# Shaping a nanobody against an Acinetobacter helix-turn-helix regulator

The target is a helix-turn-helix transcriptional regulator from Acinetobacter, or possibly one domain of it: MLRDTASLDISALLPPTQAIKPLRLKYKQVCELLNVSRDCLRKIMESDQSFPKPFKSGSSRQSAVYFDTEEIEVWYAKQKEKCRREQMRS

The starting binder is a nanobody (VHH): QVKLEESGGGLVQAGGSLRLSCAASGSTSSINSMGWFRQAPGKEREFVADILLFLGTTYYADSVKGRFTIYRDNYKNTVYLQMNSLKPEDTAVYYCNAFSFPQPAAYWGQGTQVTVSS

Structure prediction before any mutation:
């Protein structure tokens, strides 16, 4: 017998936890996604050549800097895979 | 330190449904994603589903897309895996996984058995 048929319907009806995934992330949003300080993100970008390169919305020094969301997610998935592989060796 | 406790596994007939739960406790503020892996007898542990806790983005293995749904409880450090239209091929021990950052660490639960009879 199914344990909880109502749970199937309720989970489909739960409020969305994320209504819109942005195509681009500002620096602060990358910090929030990775749960790191602004200084920590700077250090990651300086030390990890595989970290996604940002782009500017304009030509001025004051132009906003953005990251591609998919590139960040791919990079993050690779960090998780690397860590999991190292722990599974034990 | 993070502890992960799975529950909800069991025996079910093909076509049936189960919901797995994974509760995280301890130093959970650094956890950035939670998810599920499974391991069938004689096979390597394989990815099933993952959720990024900040954006809510979900990822699924191709073999479970459209049948399994991962979601979280915003008020608890708990994620769920709703498994529908179960097949005998889904028989495995299911492990909860959590990943923390910037000090990279992966945490694993002890596993919960899911058995799907034909």
């Amino acid at each position: 017998m199914l344990r909880d048929t109502a749970s199937l319907d309720i989970s489909a009806l739960l409020p969305p936890t994320q209504a819109i995934k942005p195509l681009r992330l500002k620096y602060k949003q990358v910090c929030e996604l990775l749960n790191v300080s602004r200084d920590c993100l700077r250090k990651i970008m300086e030390s990890d050549q595989s970290f996604p390169k940002p782009f500017k919305s304009g030509s001025s020094r004051q132009s906003a800097v953005y990251f591609d969301t998919e590139e960040i997610e791919v990079w993050y998935a690779k960090q998780k895979e690397k860590c999991r592989r190292e722990q599974m060796r034990s | 330190q993070v502890k992960l406790e799975e529950s909800g596994g069991g025996l079910v007939q093909a076509g049936g449904s189960l919901r797995l739960s994974c509760a995280a406790s301890g130093s959970t503020s650094s956890i950035n994603s939670m998810g599920w892996f499974r391991q069938a007898p004689g096979k390597e542990r394989e990815f099933v589903a993952d959720i990024l806790l900040f954006l809510g983005t979900t990822y699924y293995a191709d073999s479970v897309k459209g049948r399994f749904t991962i979601y979280r409880d915003n008020y608890k450090n708990t994620v769920y895996l709703q498994m529908n239209s179960l097949k005998p091929e889904d028989t495995a021990v299911y492990y909860c996984n959590a990943f923390s950052f910037p000090q990279p660490a992966a945490y694993w639960g002890q596993g919960t058995q899911v058995t799907v009879s034909s």

The site is mostly helical. Target residues E32 to V36 meet all three of the binder's CDR loops, while a helix bearing E73, Y76, K80, C83, R84 and Q87 runs across the loops and onto the framework. Numbering is sequential along each chain and follows no antibody scheme.

Every structure and binding effect here is computed, not measured. Each mutant is built on and compared with the reference, meaning the best design so far. Mutations always refer to the binder.

## 1. L55F

L55, in CDR2, rests against target L33. After L55F, the binder is predicted to bind about as before, so leucine stays.

The ring also reaches target K21, P22, L25 and T69, but the pose shifts and hydrogen bonds from binder N32 and Y59 are lost. The gains and losses may cancel.

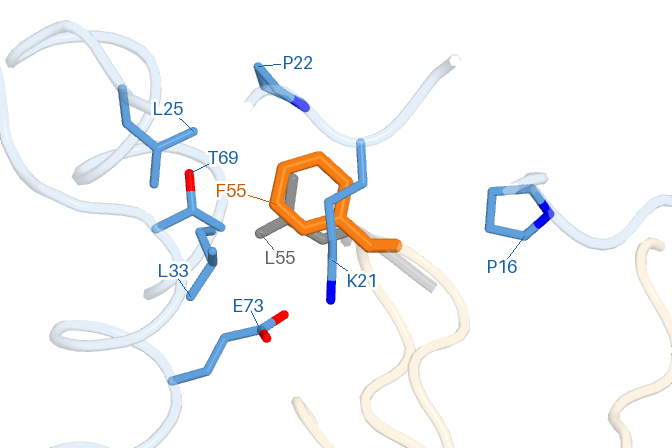
L55F, with the old side chain in gray, the new one in orange, and target residues including K21, P22, L25, L33 and T69 in blue. These views use one predicted model apiece and draw its polar contacts as dashes; some don't hold up in repeat predictions, and the text doesn't count them.

## 2. A106F

A106, in CDR3, touches target R84 and hydrogen-bonds through its backbone to Q87. A106F is evaluated for its effect on binding, and the prediction is favorable. This mutant becomes the reference.

Phenylalanine keeps the same partners, and binder S33 gains a hydrogen bond to target Y76. A ring plausibly covers the long arginine side chain better than a methyl group can.

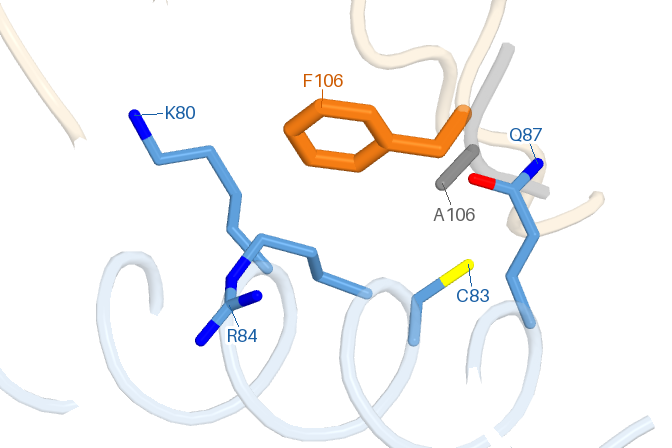
A106F beside target K80, C83, R84 and Q87.

## 3. F106N

F106 lies against target R84, with its backbone bonded to Q87. With asparagine here, the binder is predicted to underperform the reference, and F106 stays.

The backbone bond survives, but the R84 contact goes, as does the bond from binder S33 to target Y76. A short polar amide seems a poor substitute for nonpolar surface.

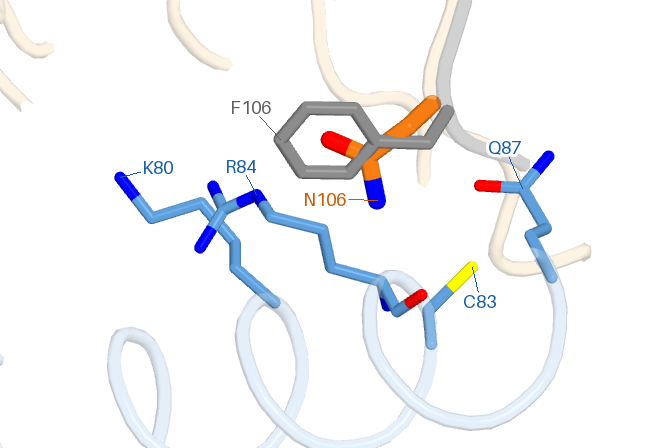
F106N near target R84 and Q87.

## 4. F99L

F99, in CDR3, sits among target Y76, Q79, K80 and C83. After F99L, the binder is expected to bind far more loosely, and the mutation is dropped.

The mutant cannot be placed reliably on the target, so there are no new contacts to read. Leucine may fill this space less well than a flat ring.

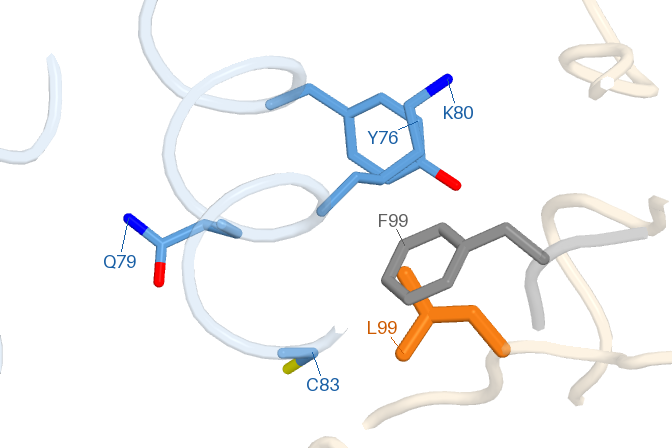
F99L with target Y76, Q79, K80 and C83.

## 5. G56Q+F99D

G56, in CDR2, grazes target Q18, while F99 lies along the helix from Y76 to C83. The predicted effect of G56Q+F99D on binding is strongly unfavorable, and neither mutation is kept.

No dependable model of the complex emerges. Burying a carboxylate in place of a ring could be costly, but so could losing a flexible glycine, and this pair cannot separate the two.

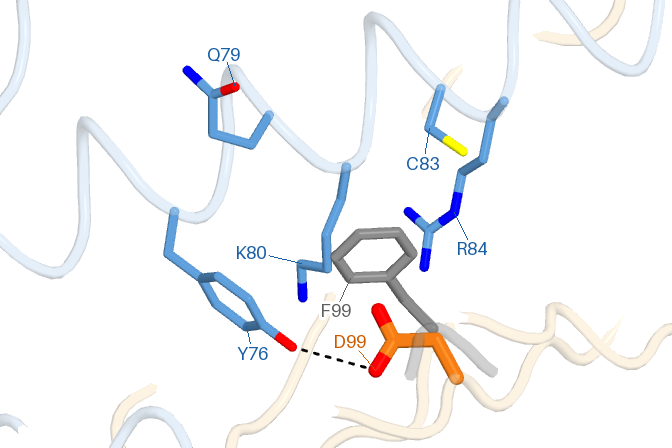
F99D with target Y76, Q79, K80, C83 and R84.

## 6. F54Y+T57S

In CDR2, F54 leans on target E32 and L33, and T57 both touches and hydrogen-bonds to E73. With F54Y+T57S, the binder is predicted to outperform the reference, and both mutations carry forward.

Y54 keeps the ring contacts and adds a hydrogen bond to target E32. S57 keeps the bond to E73 while giving up the packing. The added hydroxyl is an attractive explanation, although neither mutation is tested alone.

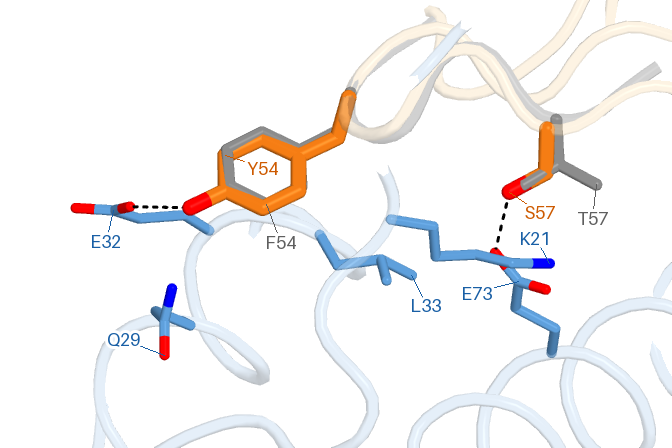
F54Y+T57S with target K21, Q29, E32, L33 and E73.

## 7. Y54F+F106A

Y54 contacts target E32 and L33, and F106 contacts R84 and Q87. After Y54F+F106A, predicted binding is much looser, so the reference stands.

The hydrogen bond to E32 and the packing against R84 disappear. The pose shifts, and binder N32 and S33 lose bonds to target L34 and Y76, respectively. This mutant is simply the starting design plus T57S, which suggests that the serine alone does not account for the gains so far.

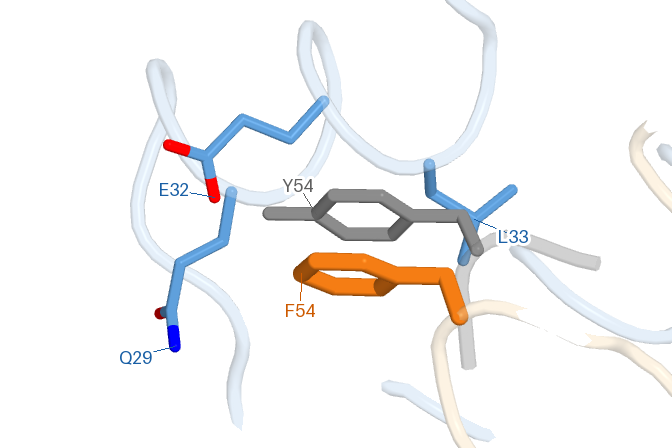
Y54F beside target Q29, E32 and L33.

## 8. F99E

The F99 ring meets target Y76, Q79, K80 and C83. Glutamate is evaluated in its place, and the computed verdict is strongly unfavorable. F99 stays.

The binding geometry is too uncertain to interpret. An acid near target K80 might look sensible, but any attraction probably fails to repay the lost packing and the cost of stripping water from a charge.

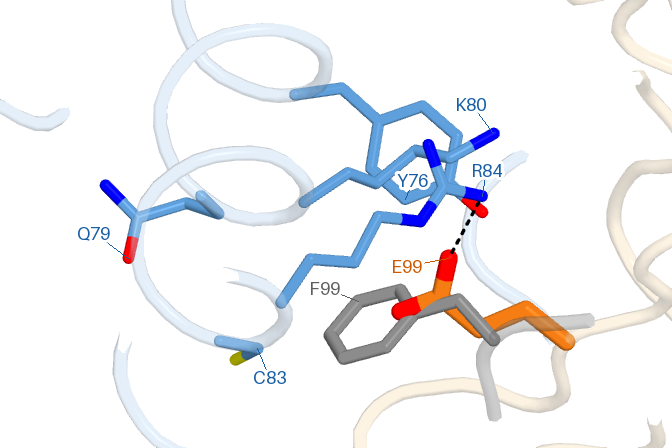
F99E near target Y76, K80, C83 and R84.

## 9. D50K

D50, in CDR2, forms a salt bridge with target K80. With lysine here, the binder is predicted to fall far short of the reference, and D50 is retained.

No trustworthy pose is found. The likely cause is that the mutation removes an ion pair and sets two positive charges face to face.

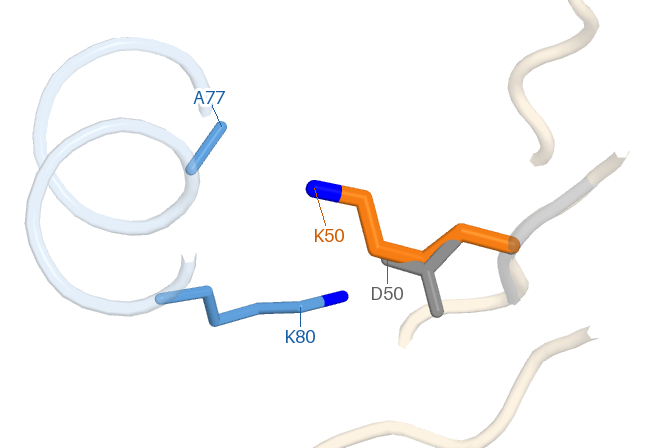
D50K, with the mutant laid onto the earlier design's pose, beside target A77 and K80.

## 10. A105I

A105, in CDR3, only brushes target C83. After A105I, the binder is expected to bind more tightly, and this mutant becomes the reference.

Isoleucine makes just glancing contact with target C83 and Q87, and binder W108 loses a hydrogen bond to Q87. The contacts do not explain the improvement.

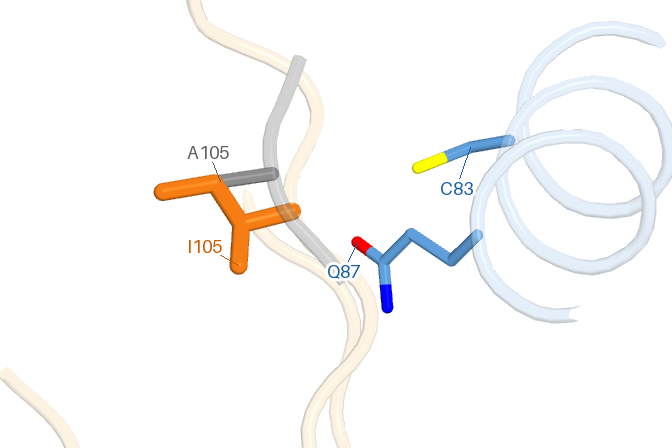
A105I next to target C83 and Q87.

## 11. F99L

In a reference that now includes Y54, S57 and I105, F99 still touches target Y76, Q79, K80 and C83. F99L is evaluated in this setting, and the prediction is unfavorable. Phenylalanine stays.

This time the complex can be interpreted. Leucine misses target Q79, binder F101 loses I44 and Q79, and binder P104 loses C83. The ring at 99 may therefore help seat the rest of CDR3.

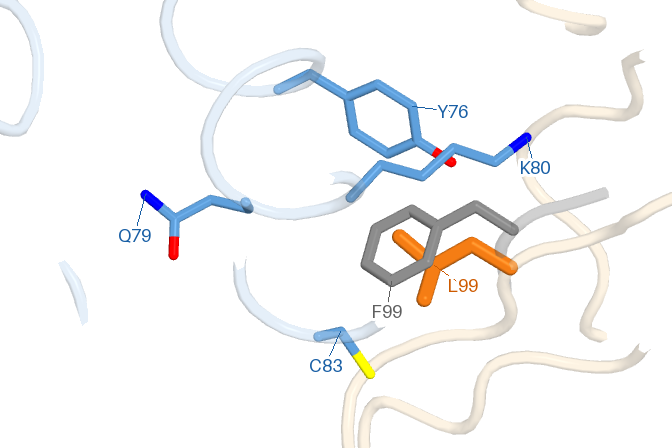
F99L among target Y76, Q79, K80 and C83.

## 12. F99D

Aspartate now replaces F99, between target Y76 and C83, with no accompanying mutation. The binder is predicted to underperform the reference by a wide margin, and the mutant is set aside.

D99 hydrogen-bonds to target Y76 and touches K80, but it loses Q79 and C83, while binder S33 lets go of Y76. A new hydrogen bond apparently cannot replace the ring's broad contact, and the loss does not require G56Q.

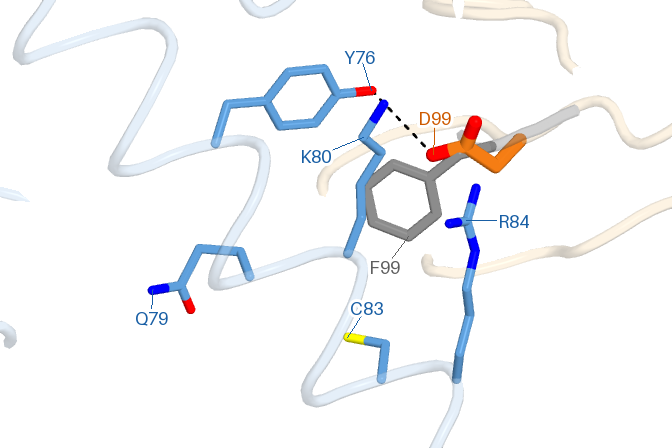
F99D amid target Y76, Q79, K80 and C83.

## 13. S29L+I105F

S29, in CDR1, lightly touches target N35 in the reference, and I105 skims C83 and Q87. After S29L+I105F, modelled binding is about the same, and neither mutation is adopted.

L29 makes a backbone hydrogen bond to N35, and F105 settles against Q87. Both positions may be tolerant, or their effects may offset each other.

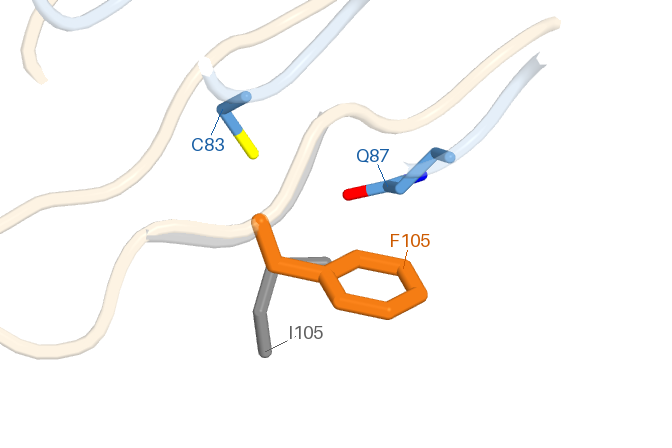
I105F beside target C83 and Q87.

## 14. S33N+F101L

S33, in CDR1, hydrogen-bonds to target Y76 and K80. F101, in CDR3, nestles among target L34, V36, I44, W75 and Q79. The predicted effect of S33N+F101L is unfavorable, so the reference is unchanged.

N33 still touches Y76 and bonds to K80, but the hydrogen bonds to Y76 are gone. L101 leaves the largely hydrophobic pocket and contacts only Y76. Either change could explain the decline.

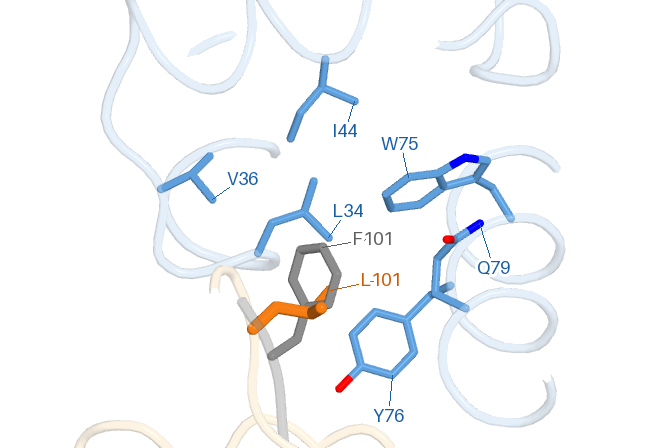
F101L with target L34, V36, I44, W75, Y76 and Q79.

## 15. L55R

L55 now lies against target K21, P22, L25 and L33. With arginine here, the binder is predicted to do far worse than the reference, and leucine remains.

R55 keeps only P22 and L33, and binder S57 loses its hydrogen bond to target K21. Since phenylalanine is tolerated in mutant 1, the trouble is probably less about size than about a positive charge on a greasy patch beside a lysine.

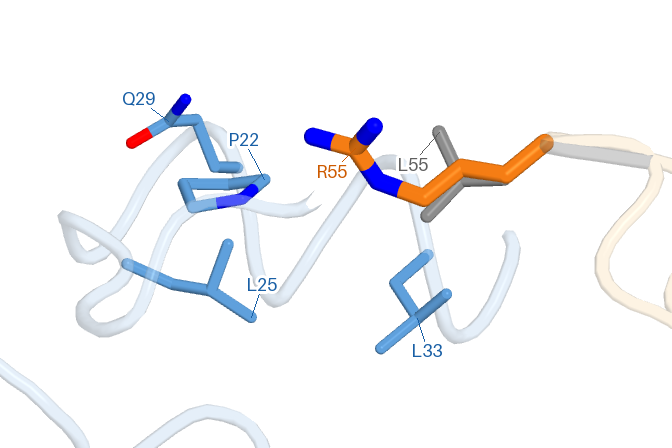
L55R, with the old binder laid onto the new pose, near target P22, L25, Q29 and L33.

## 16. F106L

F106 covers target R84 and bonds through its backbone to Q87. After F106L, the binder is expected to bind much as before, and the reference keeps F106.

Leucine preserves both interactions and also reaches target K80. Taken with alanine and asparagine, this suggests that the position needs a sizeable hydrophobic side chain, aromatic or not.

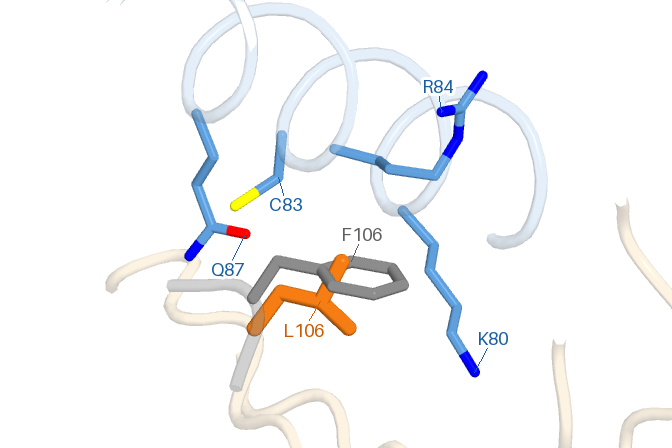
F106L with target K80, C83, R84 and Q87.

## 17. F99V

F99 spans target Y76, Q79, K80 and C83. Valine is evaluated here, and the prediction is strongly unfavorable, so it is discarded.

V99 reaches only K80, and binder S33 loses its hold on target Y76. Hydrophobic character alone seems insufficient, since neither valine nor leucine reproduces the reach of the ring.

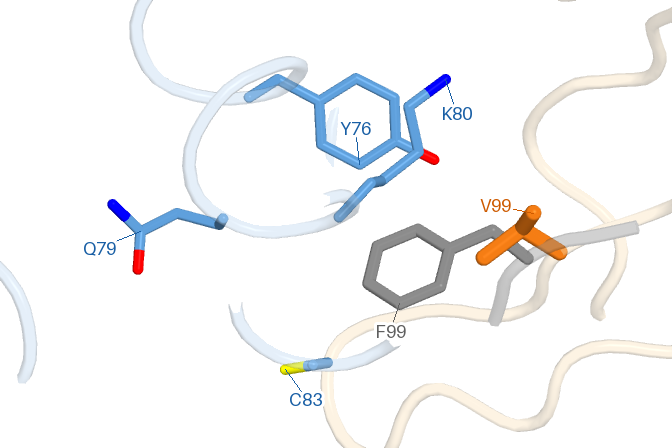
F99V beside target Y76, Q79, K80 and C83.

## 18. P102S

P102, in CDR3, rests on target V36. With serine here, the binder is predicted to outperform the reference and takes its place.

S102 only grazes target N35 and V36. Elsewhere, binder S29 gains a backbone bond to N35, F106 reaches K80, and CDR2 loses contacts with K21. Removing proline's constraint may let the loops settle differently, but the serine's own contacts do not explain the gain.

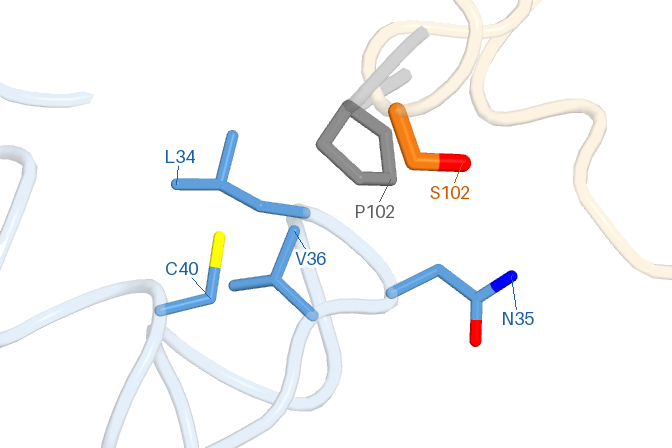
P102S near target L34, N35, V36 and C40.

## 19. L55V+F99W

L55 now touches target P22, L33 and E73, and F99 touches Y76, Q79, K80 and C83. After L55V+F99W, the binder is predicted to bind far more loosely, and both mutations are dropped.

Tryptophan keeps the same partners, but the pose shifts and valine makes only faint contacts. The larger ring may displace the binder, or valine may be too short. Neither effect is isolated.

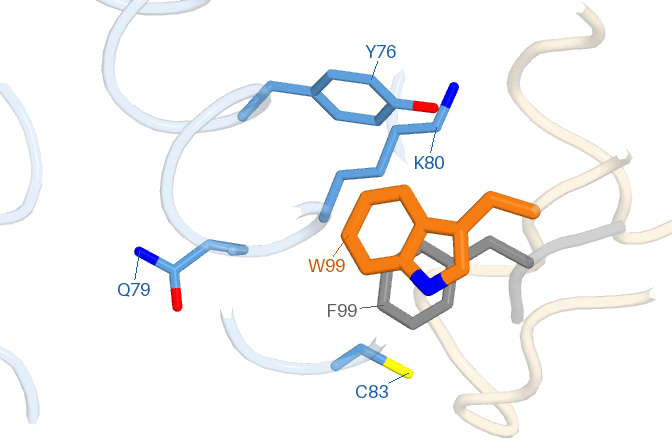
F99W among target Y76, Q79, K80 and C83.

## What this target wants from a binder

The best design is mutant 18, which carries F54Y+T57S+P102S+A105I+A106F. It is predicted to bind far better than the starting nanobody, and its interface is modelled with confidence.

Its sequence is: QVKLEESGGGLVQAGGSLRLSCAASGSTSSINSMGWFRQAPGKEREFVADILLYLGSTYYADSVKGRFTIYRDNYKNTVYLQMNSLKPEDTAVYYCNAFSFSQPIFYWGQGTQVTVSS

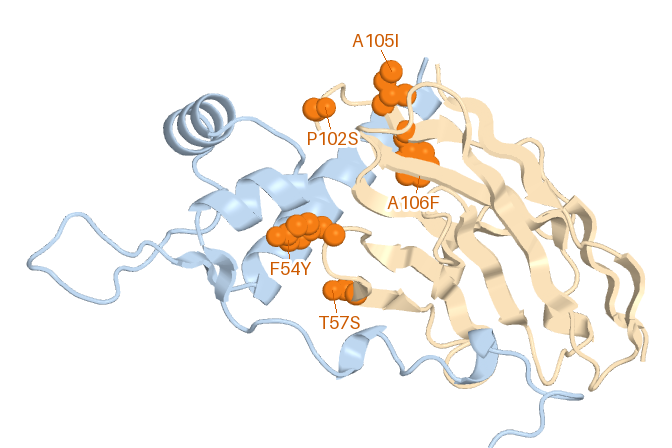
The whole final complex, with the target in pale blue, the binder in pale orange, and side chains that differ from the start as orange spheres.

Along the target's long helix, the predictions favor phenylalanine at binder position 99, an aspartate at 50 to pair with target K80, and a sizeable hydrophobic residue at 106, phenylalanine or leucine, against target R84. Near target P22 and L33, they favor leucine or phenylalanine at binder position 55.

Other preferences rest on paired mutations and are less certain: binder F101 in the hydrophobic pocket, S33 bonded to target Y76 and K80, and Y54 with S57 bonded to target E32 and E73, respectively. Binder I105 and S102 are also favored, though neither makes much direct contact.

The predictions argue against smaller aliphatic or acidic residues at 99, positive charge at 50 or 55, alanine or asparagine at 106, and the pairs S33N+F101L and L55V+F99W.